# Side-chain replacements in a minibinder against cytidylate kinase

The surface this 75-residue minibinder covers on Syntrophorhabdus cytidylate kinase is mostly helical, mixing aromatic and aliphatic side chains with charged ones. All structures here are computed, so every effect on binding is a prediction rather than a measurement.

Target: MAILTISRQHGSTGKEIGQQIAQDLGFEYIDRQRMLKDLKEAGQDWERLVKDFEEHGPSLWERYDWGFKGFIALLHSMILKYVLKDKVVIIGRGANFLLKEVPYVLKVRFEAPLETRIQYVVERDSIDYDTARWFIQKLDRESAAYVKSVFHKDWGDPKAYDMVINTGAQSNGVIKNSIKEALADKERFNTEENRREMALWSVAADIRASIMTNPKIQTPTLQVEPVGGTIILRGLTHNPAEHNIIEAEARRIAGTIPVKCELHYR

Starting binder: GLRELMRRGEELMDEIAENPDDPQSDYNALELKEIAKQLLDLLENYGDEFSEEEKKRAEFIIAMIRLYRIFFAMF

The predicted pose of the binder on its target:
């Protein structure tokens, strides 16, 4: 089966269409409530992260920056675990950027003219036109800022997506059928080999999340990537002890998967 | 004041956690951003007027708001 990621302008109805596709195909729909529940069950709530970094950070601003990077690493690790389940619809989170190298992921973006989106929100939420316009524009800016900050990419760049759909110009039935056909085509790439590669990326994400949430380690440049079946650690460390802790944790999580350490002091 | 902003921030985070996929949670997350800005402004400009306990609580709430903003701003 394939994976569907959805990016959407607020008020474009892309979230609703994604839910319908998940229901029609029997796919899991990964929403905020599901991710919050899974975070709490894994003992990774936000209050714990903030407290952990308060004890070890050098300043208030640096503590919050480390906490944000660690939290983002946790979210990315969770997204990859959802992808390993196969048959999922993932909304937002820059999932299309995170999963750009996964060949059986269909990356869809929903857009609509601003006026169409305003009228939809006015009706859906029973708010006035100016309030709806303000919310839509603000929420879209927040999404673009997140993607720019985390991925250094343009949220609206059509090259980041397999399909860009104008929901103001087409019926929901036509849209859903087009996406379902494109998903079926992507199934060609859901091979055992590609799933094994995806599993390596999931392990790499787990390693990064574990290290980035450790308040005693300061490696904001840490990159963890599989290359040819080996997990490669890259980044800058402050001392040999940090290097040893990072390598030991990576090997613990990787198990029998080979790990190559390319960390540098400075 | 400081206490009212902190109470409002906590209320909004509780509401978001209860119904995170409701469109209202997107609007609440935008209000949280303004609350965090106002809390930072109060601490920066009037910090000497608050107890250490109040300042620590406000800083904790600001940090929590920033994590909520990251998690929720992308949907």
């Amino acid at each position: 089966m394939a994976i569907l990621t959805i990016s959407r302008q607020h008020g474009s109805t892309g979230k609703e269409i994604g839910q319908q596709i998940a229901q029609d195909l029997g796919f899991e729909y990964i929403d905020r409530q599901r991710m919050l529940k899974d975070l709490k069950e894994a003992g990774q709530d936000w209050e714990r992260l903030v407290k952990d970094f308060e004890e070890h950070g050098p300043s208030l601003w640096e503590r919050y920056d480390w906490g944000f990077k660690g939290f983002i690493a946790l979210l990315h690790s969770m997204i990859l675990k959802y992808v390993l389940k196969d048959k999922v619809v993932i909304i937002g989170r820059g999932a299309n950027f995170l999963l750009k190298e996964v060949p059986y992921v269909l990356k869809v973006r929903f857009e609509a003219p601003l006026e169409t989106r305003i009228q939809y929100v006015v009706e859906r939420d029973s708010i006035d036109y100016d309030t709806a316009r303000w919310f839509i524009q603000k929420l879209d800016r927040e999404s673009a800022a997140y993607v720019k900050s985390v991925f250094h990419k343009d949220w609206g760049d059509p090259k980041a997506y397999d399909m860009v759909i104008n929901t103001g110009a087409q019926s929901n039935g036509v849209i859903k059928n087009s996406i379902k056909e494109a998903l079926a085509d992507k199934e060609r790439f859901n091979t055992e080999e590609n799933r094994r590669e995806m599993a390596l990326w999931s392990v790499a994400a787990d390693i990064r999340a574990s290290i980035m949430t450790n308040p005693k380690i300061q490696t904001p440049t840490l990159q963890v990537e599989p290359v040819g079946g080996t997990i490669i650690l890259r980044g800058l460390t402050h001392n040999p002890a940090e290097h040893n802790i990072i390598e030991a944790e990576a090997r613990r999580i990787a198990g029998t998967i080979p790990v190559k350490c390319e960390l540098h002091y400075r | 004041g400081l206490r009212e902003l902190m109470r409002r921030g906590e209320e909004l985070m509780d509401e978001i956690a209860e119904n995170p996929d409701d469109p209202q949670s997107d609007y609440n997350a935008l209000e949280l951003k303004e609350i965090a800005k106002q809390l930072l402004d109060l601490l920066e400009n009037y910090g000497d007027e608050f107890s250490e306990e109040e300042k620590k609580r406000a800083e904790f709430i600001i940090a929590m708001i920033r994590l909520y903003r990251i998690f929720f701003a992308m949907f």

Each round alters the template, meaning the best binder so far, and is judged against it.

## Round 1: A73Q

Q: The backbone of binder Ala73, in helix 3, hydrogen-bonds to target Ser143. Is binding impaired by A73Q?

A: Yes, severely, the prediction says. No reliable bound arrangement emerges, so we can only suspect that a polar amide suits this spot poorly. Alanine stays.

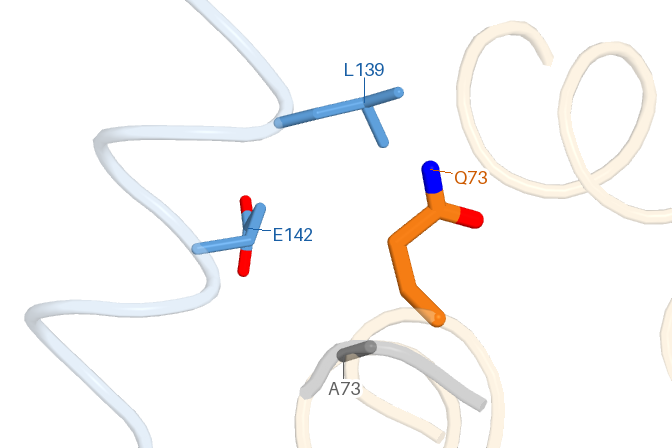
A73Q near target Leu139 and Glu142, with the old side chain gray, the new one orange and target residues blue. Dashes in these pictures mark polar contacts in a single prediction; the text counts only contacts that most of the models share.

## Round 2: A17D

Q: Binder Ala17, in helix 1, has no steady partner. Is A17D favourable or unfavourable for binding?

A: Strongly favourable, as modelled. Asp17 forms a salt bridge with target Lys40, probably adding an anchor that a methyl group cannot provide. This becomes the template.

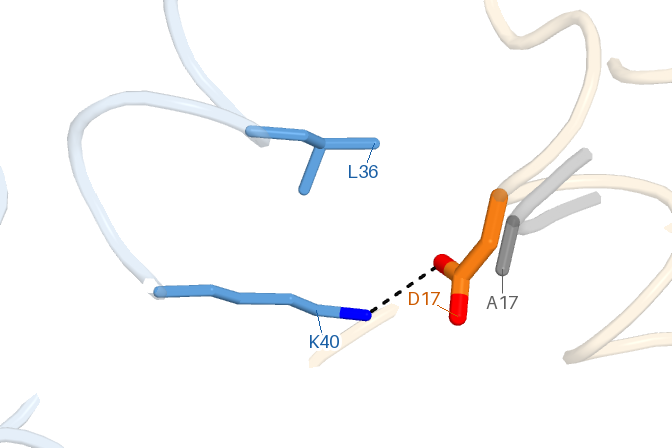
A17D beside target Leu36 and Lys40.

## Round 3: A63F

Q: Binder Ala63, in helix 3, rests against target Phe53 and Tyr64. Does binding get worse or better with A63F?

A: Most likely neither, by prediction. The ring adds target Leu49 and Gly67, but binder Leu67 loses target Phe53, so gains and losses may cancel. The template stands.

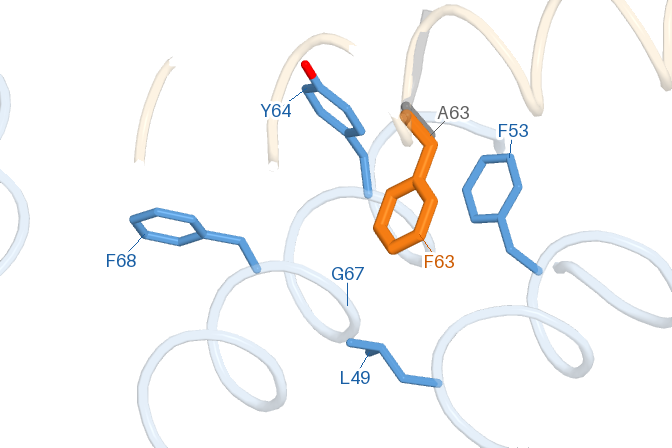
A63F among target Leu49, Phe53, Tyr64 and Gly67.

## Round 4: L67D

Q: Binder Leu67, in helix 3, nestles among target Trp46, Phe53, Phe68 and Phe71. Does L67D strengthen the binder's hold?

A: No, predicted binding gets much weaker, with no trustworthy placement. Burying a carboxylate among aromatic rings probably strips away its water without compensation. Leucine stays.

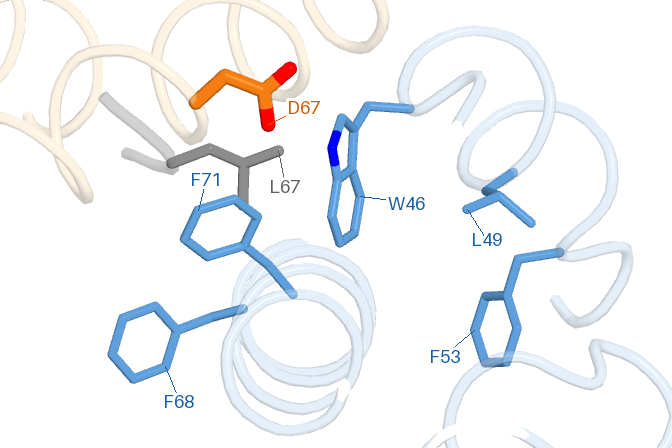
L67D amid target Trp46, Phe53, Phe68 and Phe71.

## Round 5: A63F and A73M

Q: Binder Ala63 touches target Phe53 and Tyr64, while Ala73 meets target Ser143 and Tyr146. Does A63F with A73M outperform the template?

A: No, they are expected to perform alike. Met73 adds target Leu139 and Glu142, and Phe63 repeats its earlier trade. The extra contacts bring no evident benefit, and neither replacement is kept.

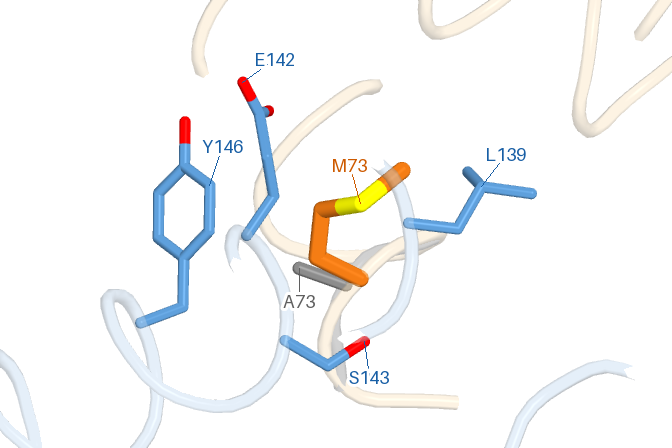
A73M with target Leu139, Glu142, Ser143 and Tyr146.

## Round 6: D21E and F75M

Q: Binder loop residue Asp21 pairs with target Lys15. The binder's terminal Phe75 lies against target Met35, Leu75, Ile79 and Gly92. Would D21E with F75M tighten or loosen the grip?

A: Loosen it greatly, in the model. Glu21 keeps the salt bridge, whereas Met75 leaves the hydrophobic pocket for target Arg32. The vacated pocket is a plausible cause, though neither replacement is isolated. Both are dropped.

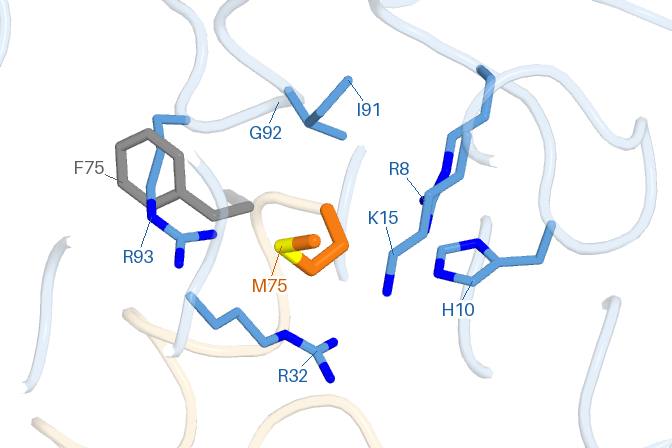
F75M near target Arg8, Arg32 and Gly92.

## Round 7: E59K

Q: Binder Glu59, in helix 3, leans on target Pro58. Is binding impaired by E59K?

A: No, predicted binding is preserved. Lys59 just grazes target Gly57 and Pro58, suggesting that charge matters little here. The template is unchanged.

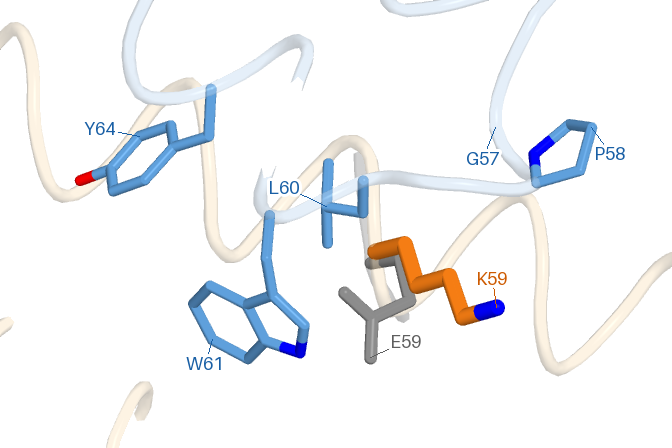
E59K beside target Gly57 and Pro58.

## Round 8: E59K, A63F and A73M

Q: Binder Glu59 touches target Pro58, Ala63 target Phe53 and Tyr64, and Ala73 target Ser143 and Tyr146. Is combining E59K, A63F and A73M favourable or unfavourable?

A: Neither; the computed effect looks neutral. Lys59 retains target Pro58, Phe63 reaches target Leu49, and Met73 adds target Leu139 and Glu142. Changes that were neutral separately remain so together, and none is kept.

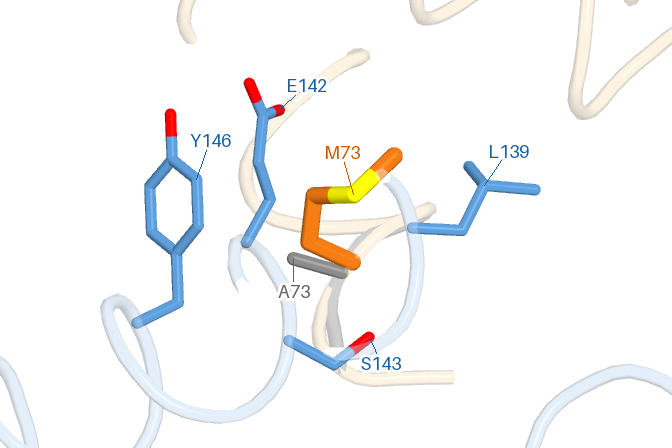
A73M against target Leu139, Glu142 and Tyr146.

## Round 9: L67I

Q: Return to binder Leu67, among target Trp46, Phe53, Phe68 and Phe71. Can you tell me whether binding gets worse or better with L67I?

A: Most likely neither, as modelled. Isoleucine touches the same rings. Set beside aspartate, this suggests that hydrophobicity matters more than branching. Leucine remains.

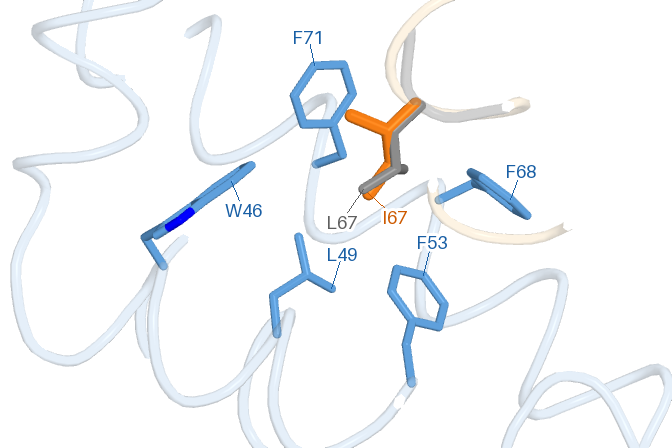
L67I amid target Trp46, Phe53, Phe68 and Phe71.

## Round 10: F72I and A73M

Q: In helix 3, binder Phe72 lies against target Arg32 and hydrogen-bonds to it through the backbone. Ala73 meets target Ser143 and Tyr146. Does F72I with A73M strengthen the hold?

A: Yes, it strengthens predicted binding. Ile72 preserves the Arg32 contacts, Met73 adds target Leu139 and Glu142, and binder Arg69 and Met74 engage target Tyr146. Methionine may supply nonpolar packing that glutamine cannot, but its earlier combinations were neutral, so credit belongs to the pair. Both enter the template.

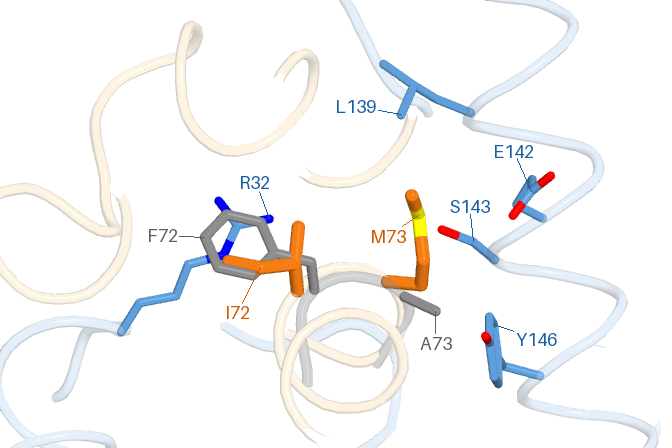
F72I and A73M with target Arg32, Leu139, Glu142 and Tyr146.

## Round 11: P20G, D21N and I70Q

Q: Binder loop residue Pro20 touches target Arg32, Gln33 and Leu36, and Asp21 pairs with target Lys15. In helix 3, Ile70 meets target Phe71 and Tyr146. Would P20G, D21N and I70Q together tighten or loosen the grip?

A: Loosen it sharply, by prediction. Gly20 loses proline's packing, Asn21 loses the salt bridge, and Gln70 shifts to target Phe68 and Arg93. A floppier loop, lost charge and added polarity could each contribute. The template stands.

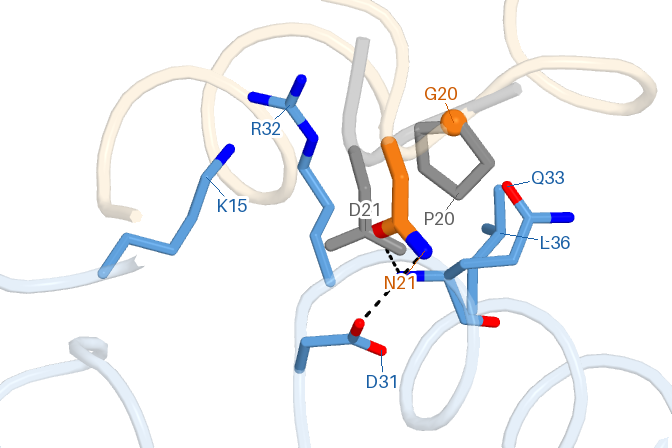
P20G and D21N near target Lys15, Arg32, Gln33 and Leu36.

## Round 12: A63F

Q: Binder Ala63 still touches target Phe53 and Tyr64. With Ile72 and Met73 in the binder, does A63F impair binding?

A: No, modelled binding is preserved. Phe63 adds target Leu49, Gly67 and Phe68, perhaps offset again by binder Leu67 losing target Phe53. Alanine is retained.

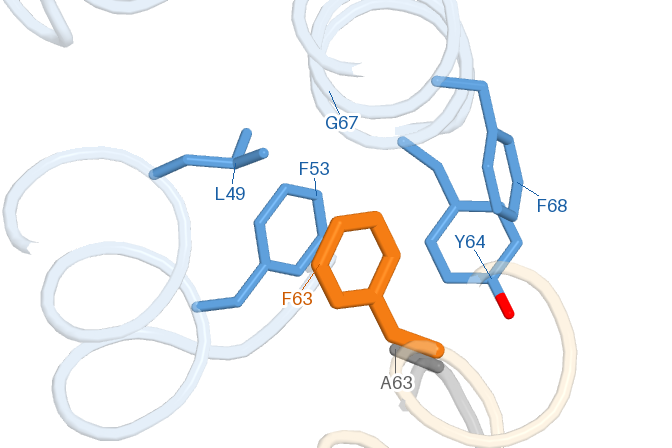
A63F among target Leu49, Phe53, Tyr64 and Phe68.

## Round 13: E59K

Q: Binder Glu59 still rests on target Pro58. Is E59K favourable or unfavourable in this template?

A: Neither; the prediction looks neutral. Lys59 keeps that contact, which probably needs no particular charge. Glutamate stays.

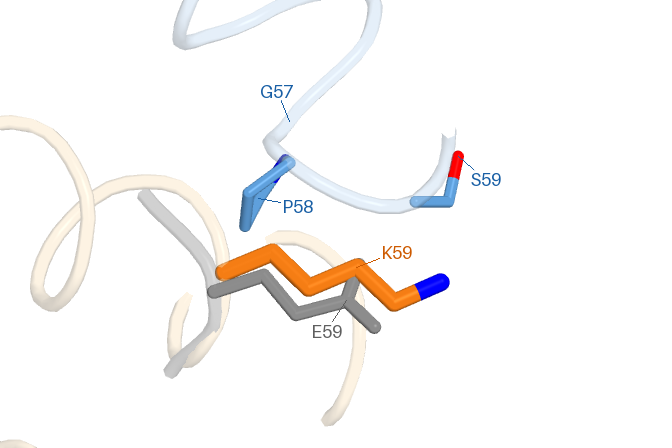
E59K near target Gly57, Pro58 and Ser59.

## Round 14: D21E, A63F and R66G

Q: Binder Asp21 pairs with target Lys15, Ala63 touches target Phe53 and Tyr64, and Arg66, in helix 3, lies on target Phe68. Does binding get worse or better with D21E, A63F and R66G?

A: Better, the model suggests. Glu21 keeps the salt bridge, and Phe63 adds target Leu49, Gly67 and Phe68, the last of which Gly66 only brushes. Removing arginine may let the helix settle around the new ring, but no single replacement can claim the gain. All three join the template.

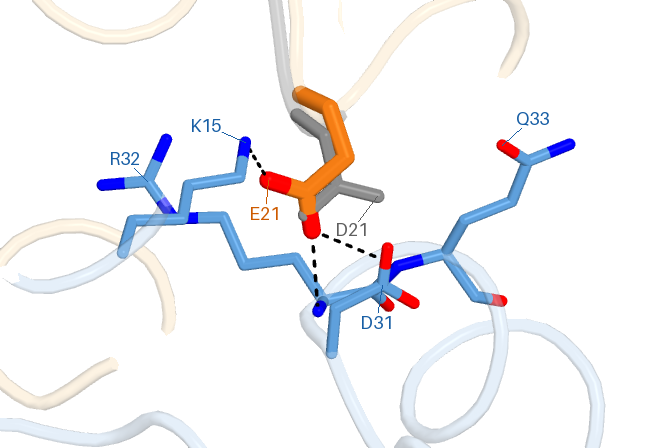
D21E with target Lys15, Asp31, Arg32 and Gln33.

## Round 15: Y27E

Q: Binder Tyr27, in helix 2, hydrogen-bonds to target Asp125 and presses against target Phe135. Does Y27E outperform the template?

A: No, it is predicted to underperform badly. Glu27 retains target Phe135 but loses Asp125, probably because a carboxylate cannot donate that hydrogen bond and repels the acid. Tyrosine stays.

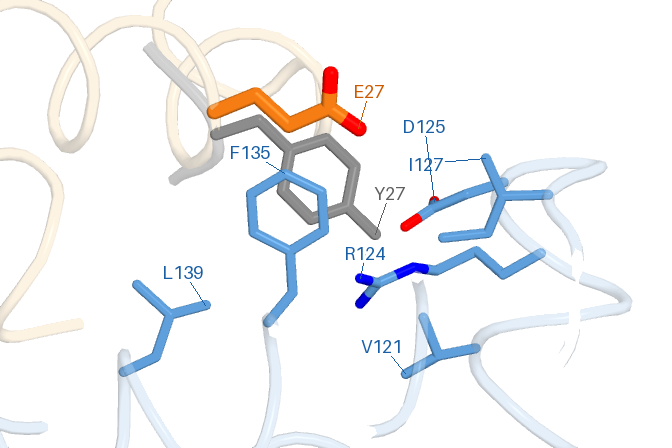
Y27E near target Asp125 and Phe135.

## Round 16: Y27K, K56Y and F75S

Q: Binder Tyr27 meets target Asp125 and Phe135, Lys56 in helix 3 touches target Glu54, and Phe75 fills its hydrophobic pocket. Would Y27K, K56Y and F75S together tighten or loosen the grip?

A: Loosen it greatly, as computed. With no dependable complex to inspect, losing two aromatic anchors is only a plausible explanation. None is kept.

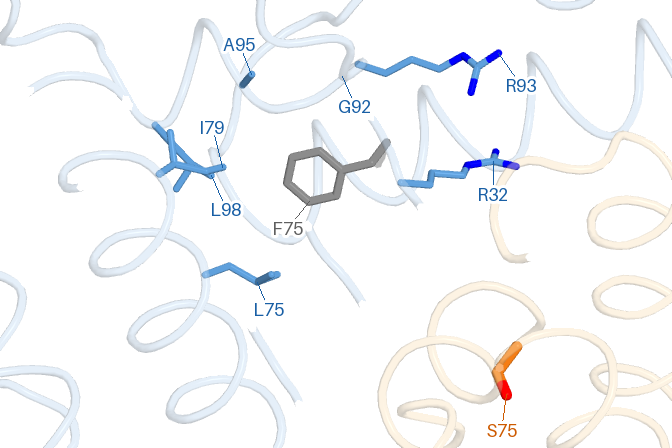
F75S, laid onto the template's pose, near target Leu75, Ile79, Gly92 and Ala95.

## The resulting binder

The best design carries A17D, D21E, A63F, R66G, F72I and A73M, and is predicted to bind far better than the start.

Final binder: GLRELMRRGEELMDEIDENPEDPQSDYNALELKEIAKQLLDLLENYGDEFSEEEKKRAEFIIFMIGLYRIFIMMF

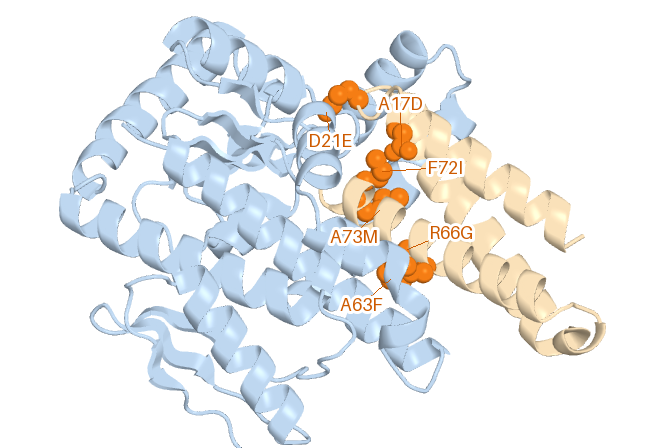
The whole final complex, with the target pale blue, the binder pale orange and side chains that differ from the start as orange spheres.

## What this target wants

The predictions favour acids at binder positions 17 and 21, facing target Lys40 and Lys15, with the clearest evidence for Asp17. They also favour tyrosine at 27 for target Asp125 and Phe135, leucine or isoleucine at 67 for the aromatic cluster, and probably phenylalanine at 75 for the hydrophobic pocket.

Binder Ile72 with Met73, and Glu21 with Phe63 and Gly66, are favoured as sets, while position 59 accepts either charge. Extra contacts alone, as Phe63 shows, need not improve predicted binding.

The predictions argue against aspartate at 67, glutamate at 27 and glutamine at 73. On evidence from combined replacements only, they also discourage removing the ring at 75, or giving up binder Pro20, the acid at 21 and Ile70 together.